# Substitutions in a nanobody against a Bradyrhizobium RelE/ParE family toxin

The target is a RelE/ParE family toxin of a type II toxin-antitoxin system from an unclassified Bradyrhizobium, and the sequence may cover only one domain. The binder is a 124-residue nanobody.

Target sequence: MMVEYAASARRDLEGIAAYYRIASGAEVAKLASEHLRHVIDLIAKNPRIGRVVAGRPQVRAFVVPNYPYKLFYRERDNATEILRIYHTSRRPF

Starting nanobody: QVKLEESGGGSVQTGGSLRLTCAASGRTSSINVVGWFRQAPGKEREFVSGIILRGGIAGYADSVKGRFTISRDNAKNTVDLQMNSLKPEDTAIYYCAAAEVLRGLRSEGNYDYWGQGTQVTVSS

Predicted structure:
Amino acid sequence: MMVEYAASARRDLEGIAAYYRIASGAEVAKLASEHLRHVIDLIAKNPRIGRVVAGRPQVRAFVVPNYPYKLFYRERDNATEILRIYHTSRRPF
Amino acid sequence: QVKLEESGGGSVQTGGSLRLTCAASGRTSSINVVGWFRQAPGKEREFVSGIILRGGIAGYADSVKGRFTISRDNAKNTVDLQMNSLKPEDTAIYYCAAAEVLRGLRSEGNYDYWGQGTQVTVSS
């Protein structure tokens, strides 16, 4: 399954990498980014792994293990589209 | 729950070495981050070192870099802090801390579980 990123999701990824670089250093930021990409690849291979978001039946959310983030995504005809990556303390849509 | 217990503290002369051990018990399989903090009398608790268990990446405060080494022992379920070339300014109570979620290494607010501390005293 192809992966596509909404513009907002790209900005979310950049912000997360920047946060870890400042808070913990470049190696930690790289580790975090690699883990997020790995989880996104797993979602693309198994798109039903996330829970359906209440009130948005085409949107699913998946909590990233060991990191304080949720991935929000939807299925398209030939792609998985990553919509947002929110901190787990943030309210959903 | 997770309980943490520090050991290996004590007194040593300047230039000496000590090895601290943080032993974890309880529901430890979810722990991803272990850190060491220290507090000298009259000072705020400060970061010393931390390790991300899922990745093996370690971080150090500038004041201890090159002298201290953090490592994990998978068989014993422990995290150790090897402290070499000790100085009087390293005198403090050393605390082990742990978290399930990586929020960052250096802030004490990023850690969910704390040990009771072990005293390290470095004499001239």
């Amino acid at each position: 399954m192809m992966v596509e990123y909404a513009a907002s999701a790209r900005r979310d990824l950049e912000g997360i990498a920047a946060y870890y670089r400042i808070a913990s250093g470049a190696e930690v930021a790289k580790l975090a980014s690699e883990h997020l990409r790995h989880v996104i690849d797993l979602i693309a291979k198994n798109p039903r792994i996330g829970r359906v978001v209440a009130g948005r039946p085409q949107v699913r959310a998946f909590v990233v293990p060991n990191y304080p983030y949720k991935l929000f995504y939807r299925e398209r005809d030939n792609a998985t589209e990553i919509l947002r990556i929110y901190h787990t303390s943030r309210r959903p849509f | 729950q997770v309980k943490l217990e520090e050991s290996g503290g004590g007194s040593v002369q300047t230039g000496g070495s000590l090895r601290l051990t943080c032993a974890a018990s309880g529901r430890t399989s979810s722990i991803n981050v272990v850190g060491w903090f220290r507090q000298a009398p009259g000072k705020e608790r400060e970061f010393v070192s931390g390790i991300i268990l899922r990745g093996g990446i370690a971080g150090y405060a500038d004041s201890v870099k090159g002298r201290f080494t953090i490592s994990r022992d998978n068989a014993k379920n422990t995290v150790d802090l090897q402290m070499n070339s000790l100085k009087p300014e390293d005198t403090a109570i050393y605390y082990c801390a742990a978290a399930e979620v990586l929020r960052g290494l250096r802030s004490e607010g990023n850690y969910d579980y704390w040990g009771q501390g072990t005293q390290v005293t470095v004499s001239s």

The site combines a largely helical stretch of the target, from Y19 to L31, with a loop bearing N66, Y67 and P68. Residues are numbered sequentially along each chain, not by an antibody scheme. All structures and outcomes here come from computational prediction, not from experiment.

Each design makes one substitution in the template, meaning the best sequence so far, and is compared with it. The starting nanobody is the first template.

## N32F

N32F puts an aromatic ring in CDR1, where the binder's asparagine rests against target N66. Predicted affinity increases greatly, and this design becomes the template. F32 keeps the N66 contact and also reaches target Y67, while binder R54 loses its hydrogen bond and packing with N66. The ring's broader coverage of the target loop probably outweighs that loss.

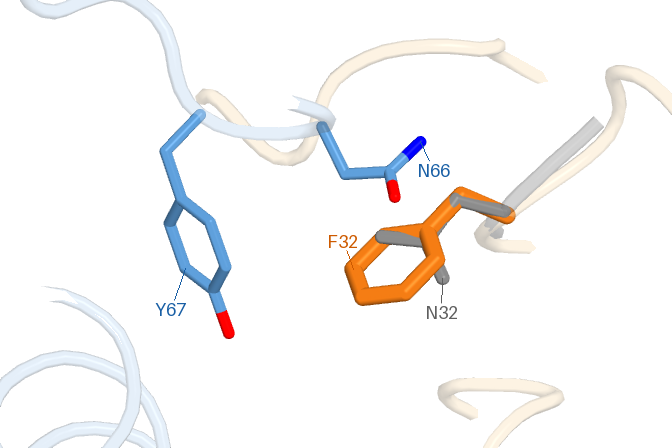
N32F beside target N66 and Y67, with the old side chain in gray, the new one in orange and target residues in blue. The close-ups each come from a single predicted structure, whose polar contacts are dashed; the text follows the consensus of the predictions, so the two can differ.

## L105F

Binder L105, in CDR3, lies against target S24 and forms a backbone hydrogen bond to it. Changing it to phenylalanine is predicted to destabilize the complex, so leucine stays. F105 preserves these interactions and adds target V28. The contacts do not explain the decline, although a rigid ring may be harder to accommodate than an aliphatic chain.

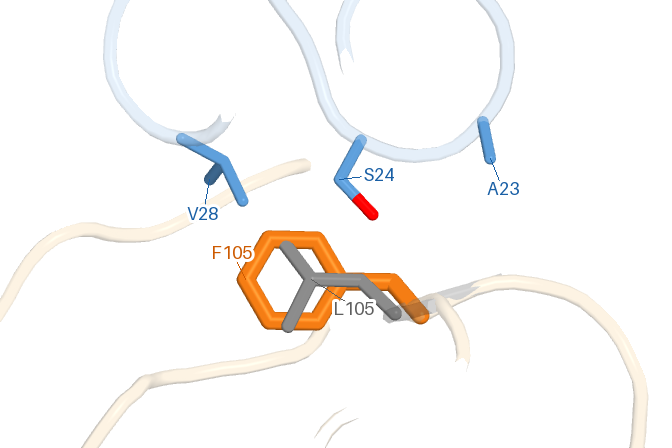
L105F with target A23, S24 and V28.

## R103K

R103K exchanges one positive side chain for another at a CDR3 position that makes a backbone hydrogen bond to target Y19. Predicted affinity is about the same, and the template keeps arginine. Lysine retains the bond and also touches target P68. An interaction made through the main chain plausibly depends little on which basic residue is present.

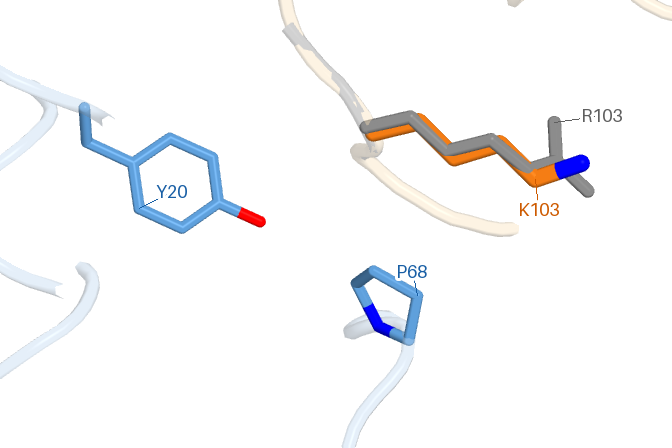
R103K with target Y20 and P68.

## I57T

In CDR2, binder I57 contacts E27 and L31 on a target helix. Substituting the smaller, more polar threonine is predicted to stabilize the complex, and I57T is carried forward with N32F. T57 still meets E27 but trades L31 for target V28, which binder L105 now touches as well. A shorter branched side chain may let this part of the nanobody settle more comfortably against the helix.

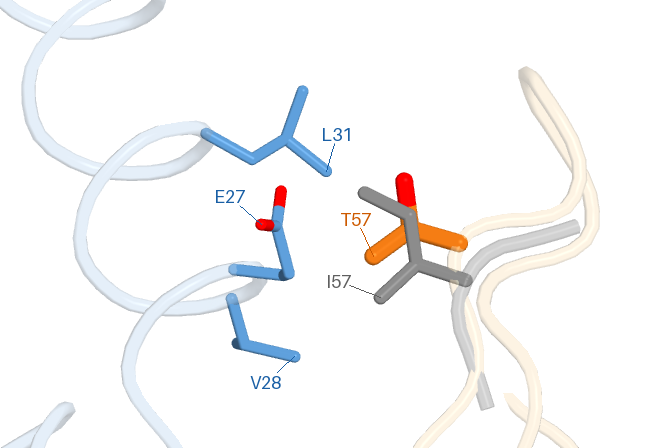
I57T with target E27, V28 and L31.

## L102Y

L102Y alters a CDR3 leucine that sits against target Y20 and Y67 and makes backbone hydrogen bonds to Y20 and N66. Predicted affinity decreases sharply, and the template is unchanged. The nanobody can no longer be placed reliably on the target, so the new contacts are unknown. Tyrosine may be too large for the space beside the target's own aromatic rings.

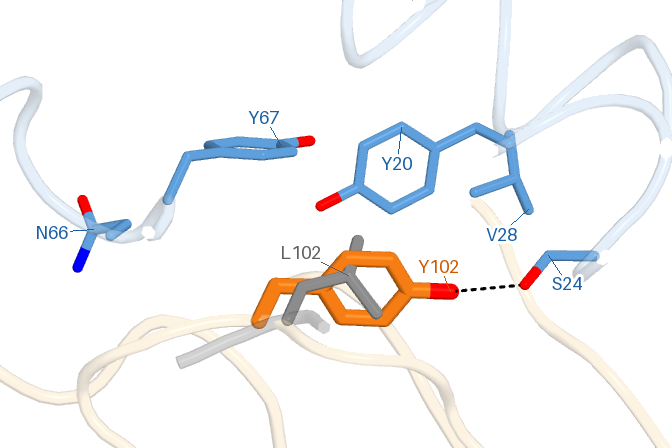
L102Y with target Y20, S24, V28, N66 and Y67.

## F32L

F32L replaces the CDR1 ring that contacts target N66 and Y67 with a smaller aliphatic group. The substitution is predicted to destabilize the complex strongly, and F32 remains. Leucine reaches only N66. Elsewhere, binder E100 loses its backbone hydrogen bond to N66, binder I52 loses target L31, and binder T57 shifts from target V28 to L31. Hydrophobicity alone seems insufficient, since both leucine and asparagine miss Y67 and fare much worse than phenylalanine.

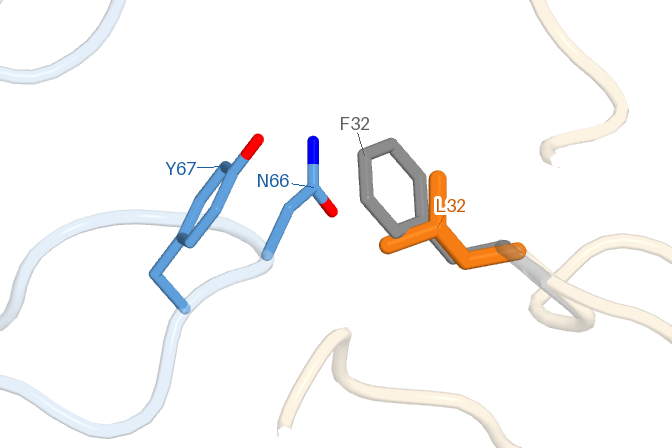
F32L with target N66 and Y67.

## T57Q

Binder T57, which touches target E27 and V28, is changed to glutamine. Predicted affinity decreases, so threonine is retained. Q57 gives up both partners and contacts target L31 instead. Glutamine is also polar, but its longer, more flexible chain probably fits the helix surface less well than a compact one.

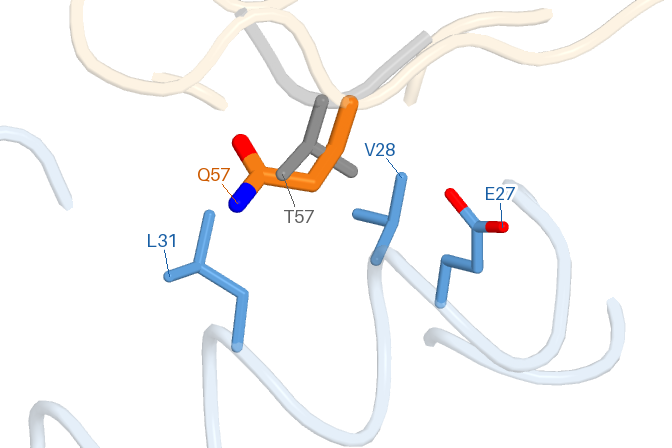
T57Q with target E27, V28 and L31.

## R106F

Binder R106, in CDR3, rests on target A23, and their backbones share a hydrogen bond. With phenylalanine here, predicted affinity increases, and R106F joins N32F and I57T in the template. F106 keeps the bond and spreads across target I22, A23 and S24. Binder L105 gains a main-chain hydrogen bond with A23, and binder R103 gains contact with target P68. The flat ring likely covers the end of the helix better than arginine and helps seat the neighboring backbone.

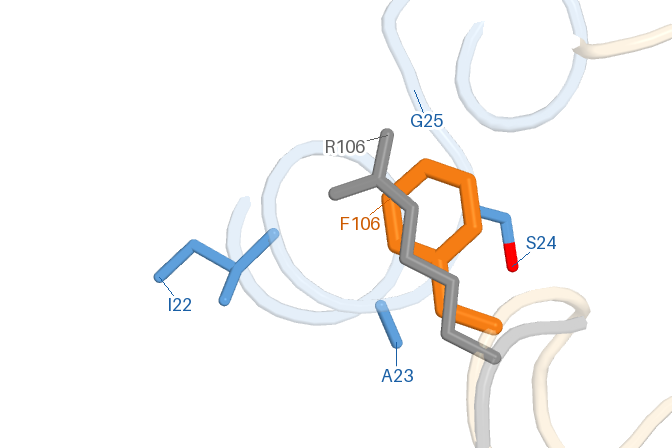
R106F with target I22, A23, S24 and G25.

## T57V

T57V swaps a hydroxyl for a methyl group in the CDR2 residue facing target E27 and V28. The predicted stability of the complex is essentially unchanged, and T57 stays. Valine holds both contacts and adds target L31. The hydroxyl therefore appears dispensable, which suggests that threonine's advantage over isoleucine comes from size more than polarity.

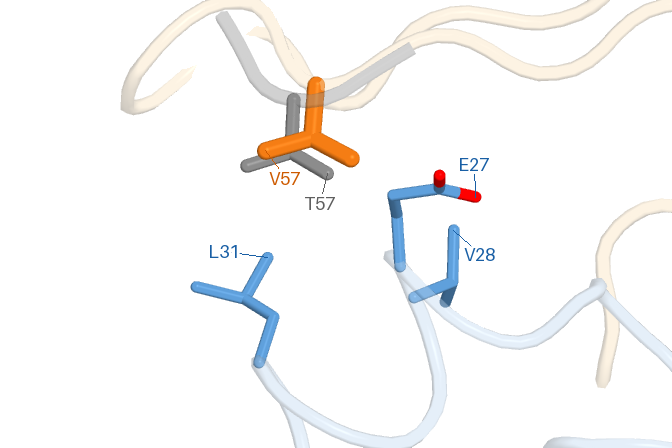
T57V with target E27, V28 and L31.

## V101L

V101L lengthens a CDR3 side chain that lies along target N66, Y67 and P68. Predicted affinity holds roughly level, and the template keeps valine. Leucine touches the same residues, though binder E100 loses its backbone hydrogen bond to N66 and binder R103 loses P68. The position seems to accept a slightly larger aliphatic group, whose extra surface may offset those losses.

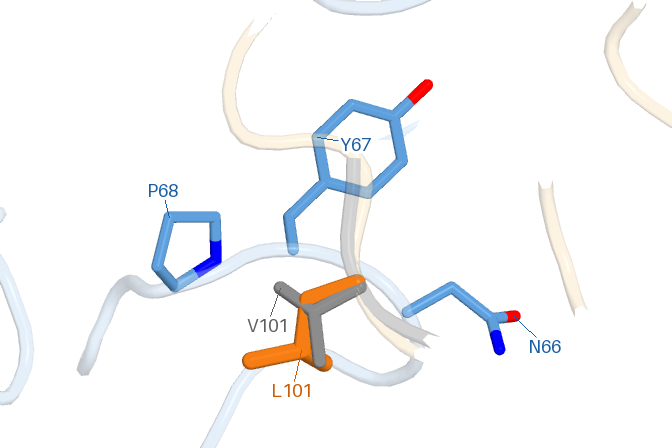
V101L with target N66, Y67 and P68.

## F106D

Binder F106 covers target I22, A23 and S24 and shares a main-chain hydrogen bond with A23. Aspartate in its place is predicted to destabilize the complex greatly and is not adopted. D106 merely touches A23, and neither it nor binder L105 retains a main-chain bond to that residue. A short, charged side chain probably offers too little nonpolar surface, and its negative charge may be unfavorable near the carbonyls at the helix end.

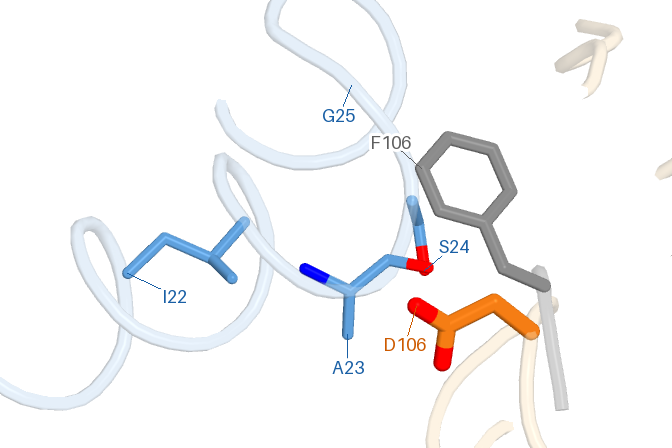
F106D with target I22, A23, S24 and G25.

## G104W

G104W introduces tryptophan at a CDR3 glycine that only grazes target Y19, Y20, A23 and S24. A large decrease in predicted affinity follows, and glycine is kept. The modelled arrangement is too uncertain for contacts to be assigned. Glycine's light contact need not signal an empty pocket, because the loop may pass too close to the target to admit a bulky side chain.

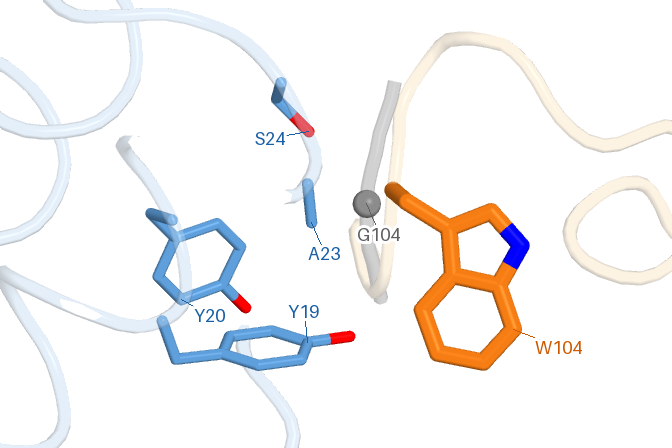
G104W with target Y19, Y20, A23 and S24.

## L105I

L105I moves the branch point of a binder side chain that contacts target S24, at a position with backbone hydrogen bonds to A23 and S24. The predicted effect on affinity is about neutral, so leucine remains. Isoleucine reproduces all of these interactions, and binder F106 additionally reaches target G25. The exact branching appears to matter little here.

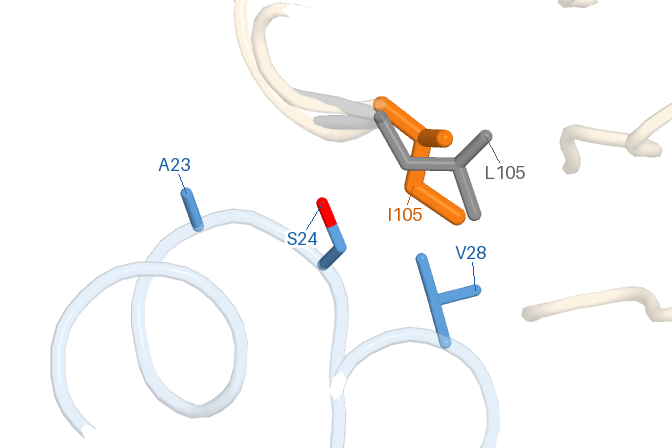
L105I with target A23, S24 and V28.

## L105M

The same binder leucine, bonded through the backbone to target A23 and S24, is next changed to unbranched methionine. Predicted affinity shows no clear change, and the template stands. M105 maintains the bonds and the S24 contact while extending to target V28. A flexible chain of similar bulk seems to serve as well as leucine. Reaching V28 brings no net gain with either methionine or phenylalanine.

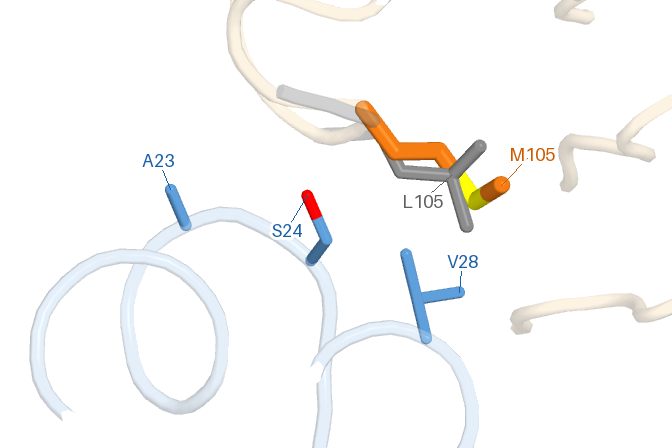
L105M with target A23, S24 and V28.

## L102A

L102A trims to a methyl group the binder side chain that meets target Y20 and Y67. This is predicted to destabilize the complex, and L102 is retained. The backbone hydrogen bonds to target Y20 and N66 survive, as does the Y67 contact, but packing against Y20 disappears and binder R103 loses target P68. Taken with L102Y, the result suggests that leucine is large enough to bridge the target's tyrosines without crowding them.

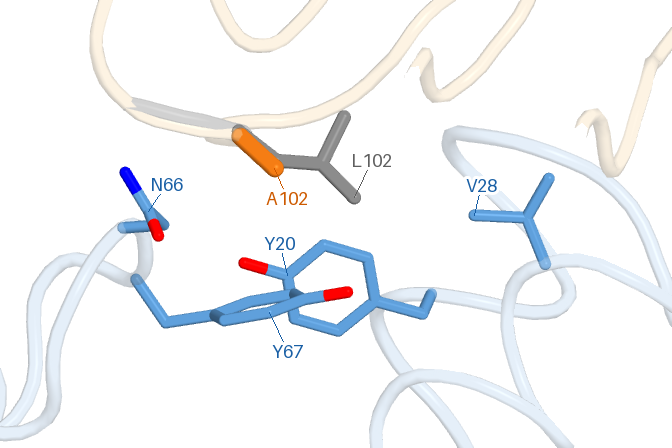
L102A with target Y20, V28, N66 and Y67.

## F106L

F106L places an aliphatic side chain where the binder's ring spans target I22, A23 and S24. Predicted affinity decreases, so phenylalanine stays. Leucine keeps A23, S24 and the main-chain bond but falls short of I22. The penalty is smaller than with aspartate, consistent with a patch that favors nonpolar surface and is covered most fully by the ring.

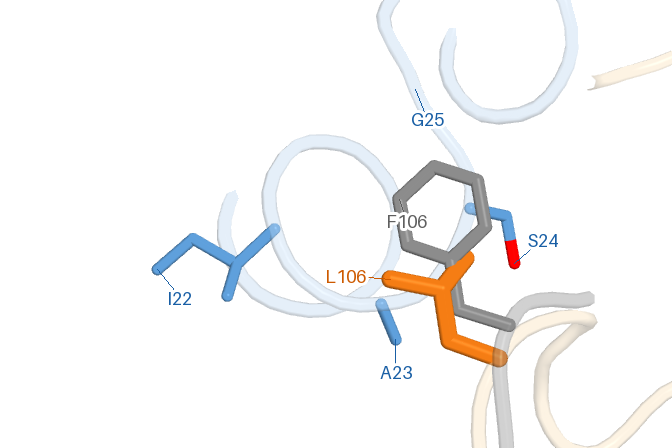
F106L with target I22, A23, S24 and G25.

## G104L

Binder G104, in slight contact with target Y19, Y20, A23 and S24, is replaced with leucine. The complex is predicted to be much less stable, and the substitution is dropped. As with tryptophan, no dependable binding geometry emerges. Either side chain may collide with the target, or the loop may need a backbone conformation that glycine adopts most easily.

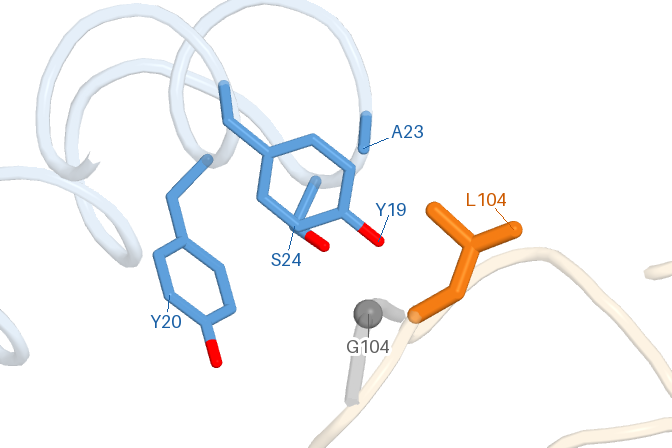
G104L with target Y19, Y20, A23 and S24.

## L105A

L105A shortens the binder residue that lies against target S24 and makes backbone hydrogen bonds to A23 and S24. Predicted affinity decreases steeply, and the template keeps leucine. A105 loses these bonds and touches only A23. Binder G104 picks up a backbone bond to S24, binder F106 moves from target I22 to V28, and binder I52 and T57 lose target L31 and V28, respectively. A medium-sized side chain may be needed to hold CDR3 in register on the target.

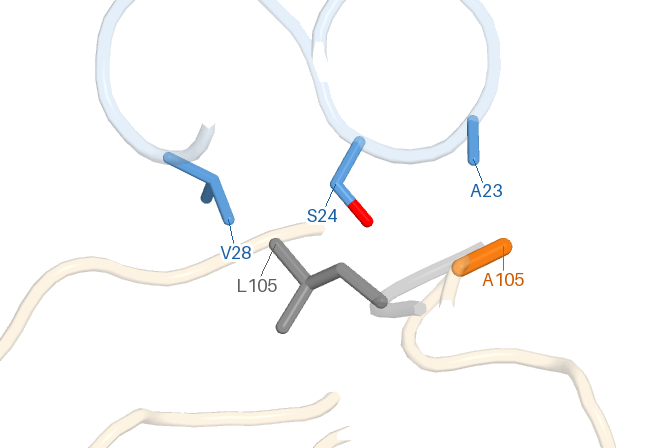
L105A with target A23, S24 and V28.

## The final design: N32F, I57T and R106F

The best design overall carries N32F, I57T and R106F, one substitution in each CDR. Its predicted affinity is far higher than that of the starting nanobody, and its interface is modelled with confidence.

Final nanobody: QVKLEESGGGSVQTGGSLRLTCAASGRTSSIFVVGWFRQAPGKEREFVSGIILRGGTAGYADSVKGRFTISRDNAKNTVDLQMNSLKPEDTAIYYCAAAEVLRGLFSEGNYDYWGQGTQVTVSS

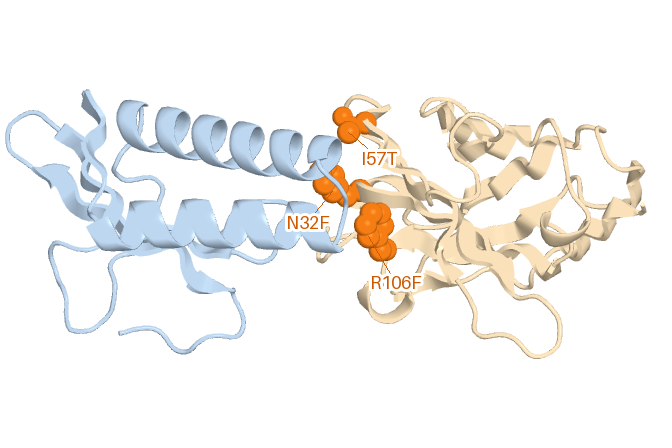
The whole final complex, with the target in pale blue, the binder in pale orange and the side chains changed by N32F, I57T and R106F as orange spheres.

## What the target wants from a binder

The predictions favor a CDR3 that links the two parts of the site, with binder residues 100 to 106 making backbone hydrogen bonds to target Y19, Y20, A23, S24 and N66. Within that loop, they favor leucine at 102 against target Y20 and Y67, glycine at 104, and a medium-sized nonpolar residue at 105, whether leucine, isoleucine or methionine. Binder position 101 accepts valine or leucine, and 103 accepts arginine or lysine.

Among the residues tried, phenylalanine does best at binder position 32, against target N66 and Y67, and at binder position 106, across target I22 to S24. Binder position 57 is best served by a small branched residue, threonine or valine, facing target E27 and V28.

The binder changes most important to avoid, as predicted, are bulk at 104, tyrosine at 102, alanine at 105, aspartate at 106 and loss of the ring at 32. Smaller but clear penalties come with alanine at 102, phenylalanine at 105, leucine or arginine at 106, and isoleucine or glutamine at 57.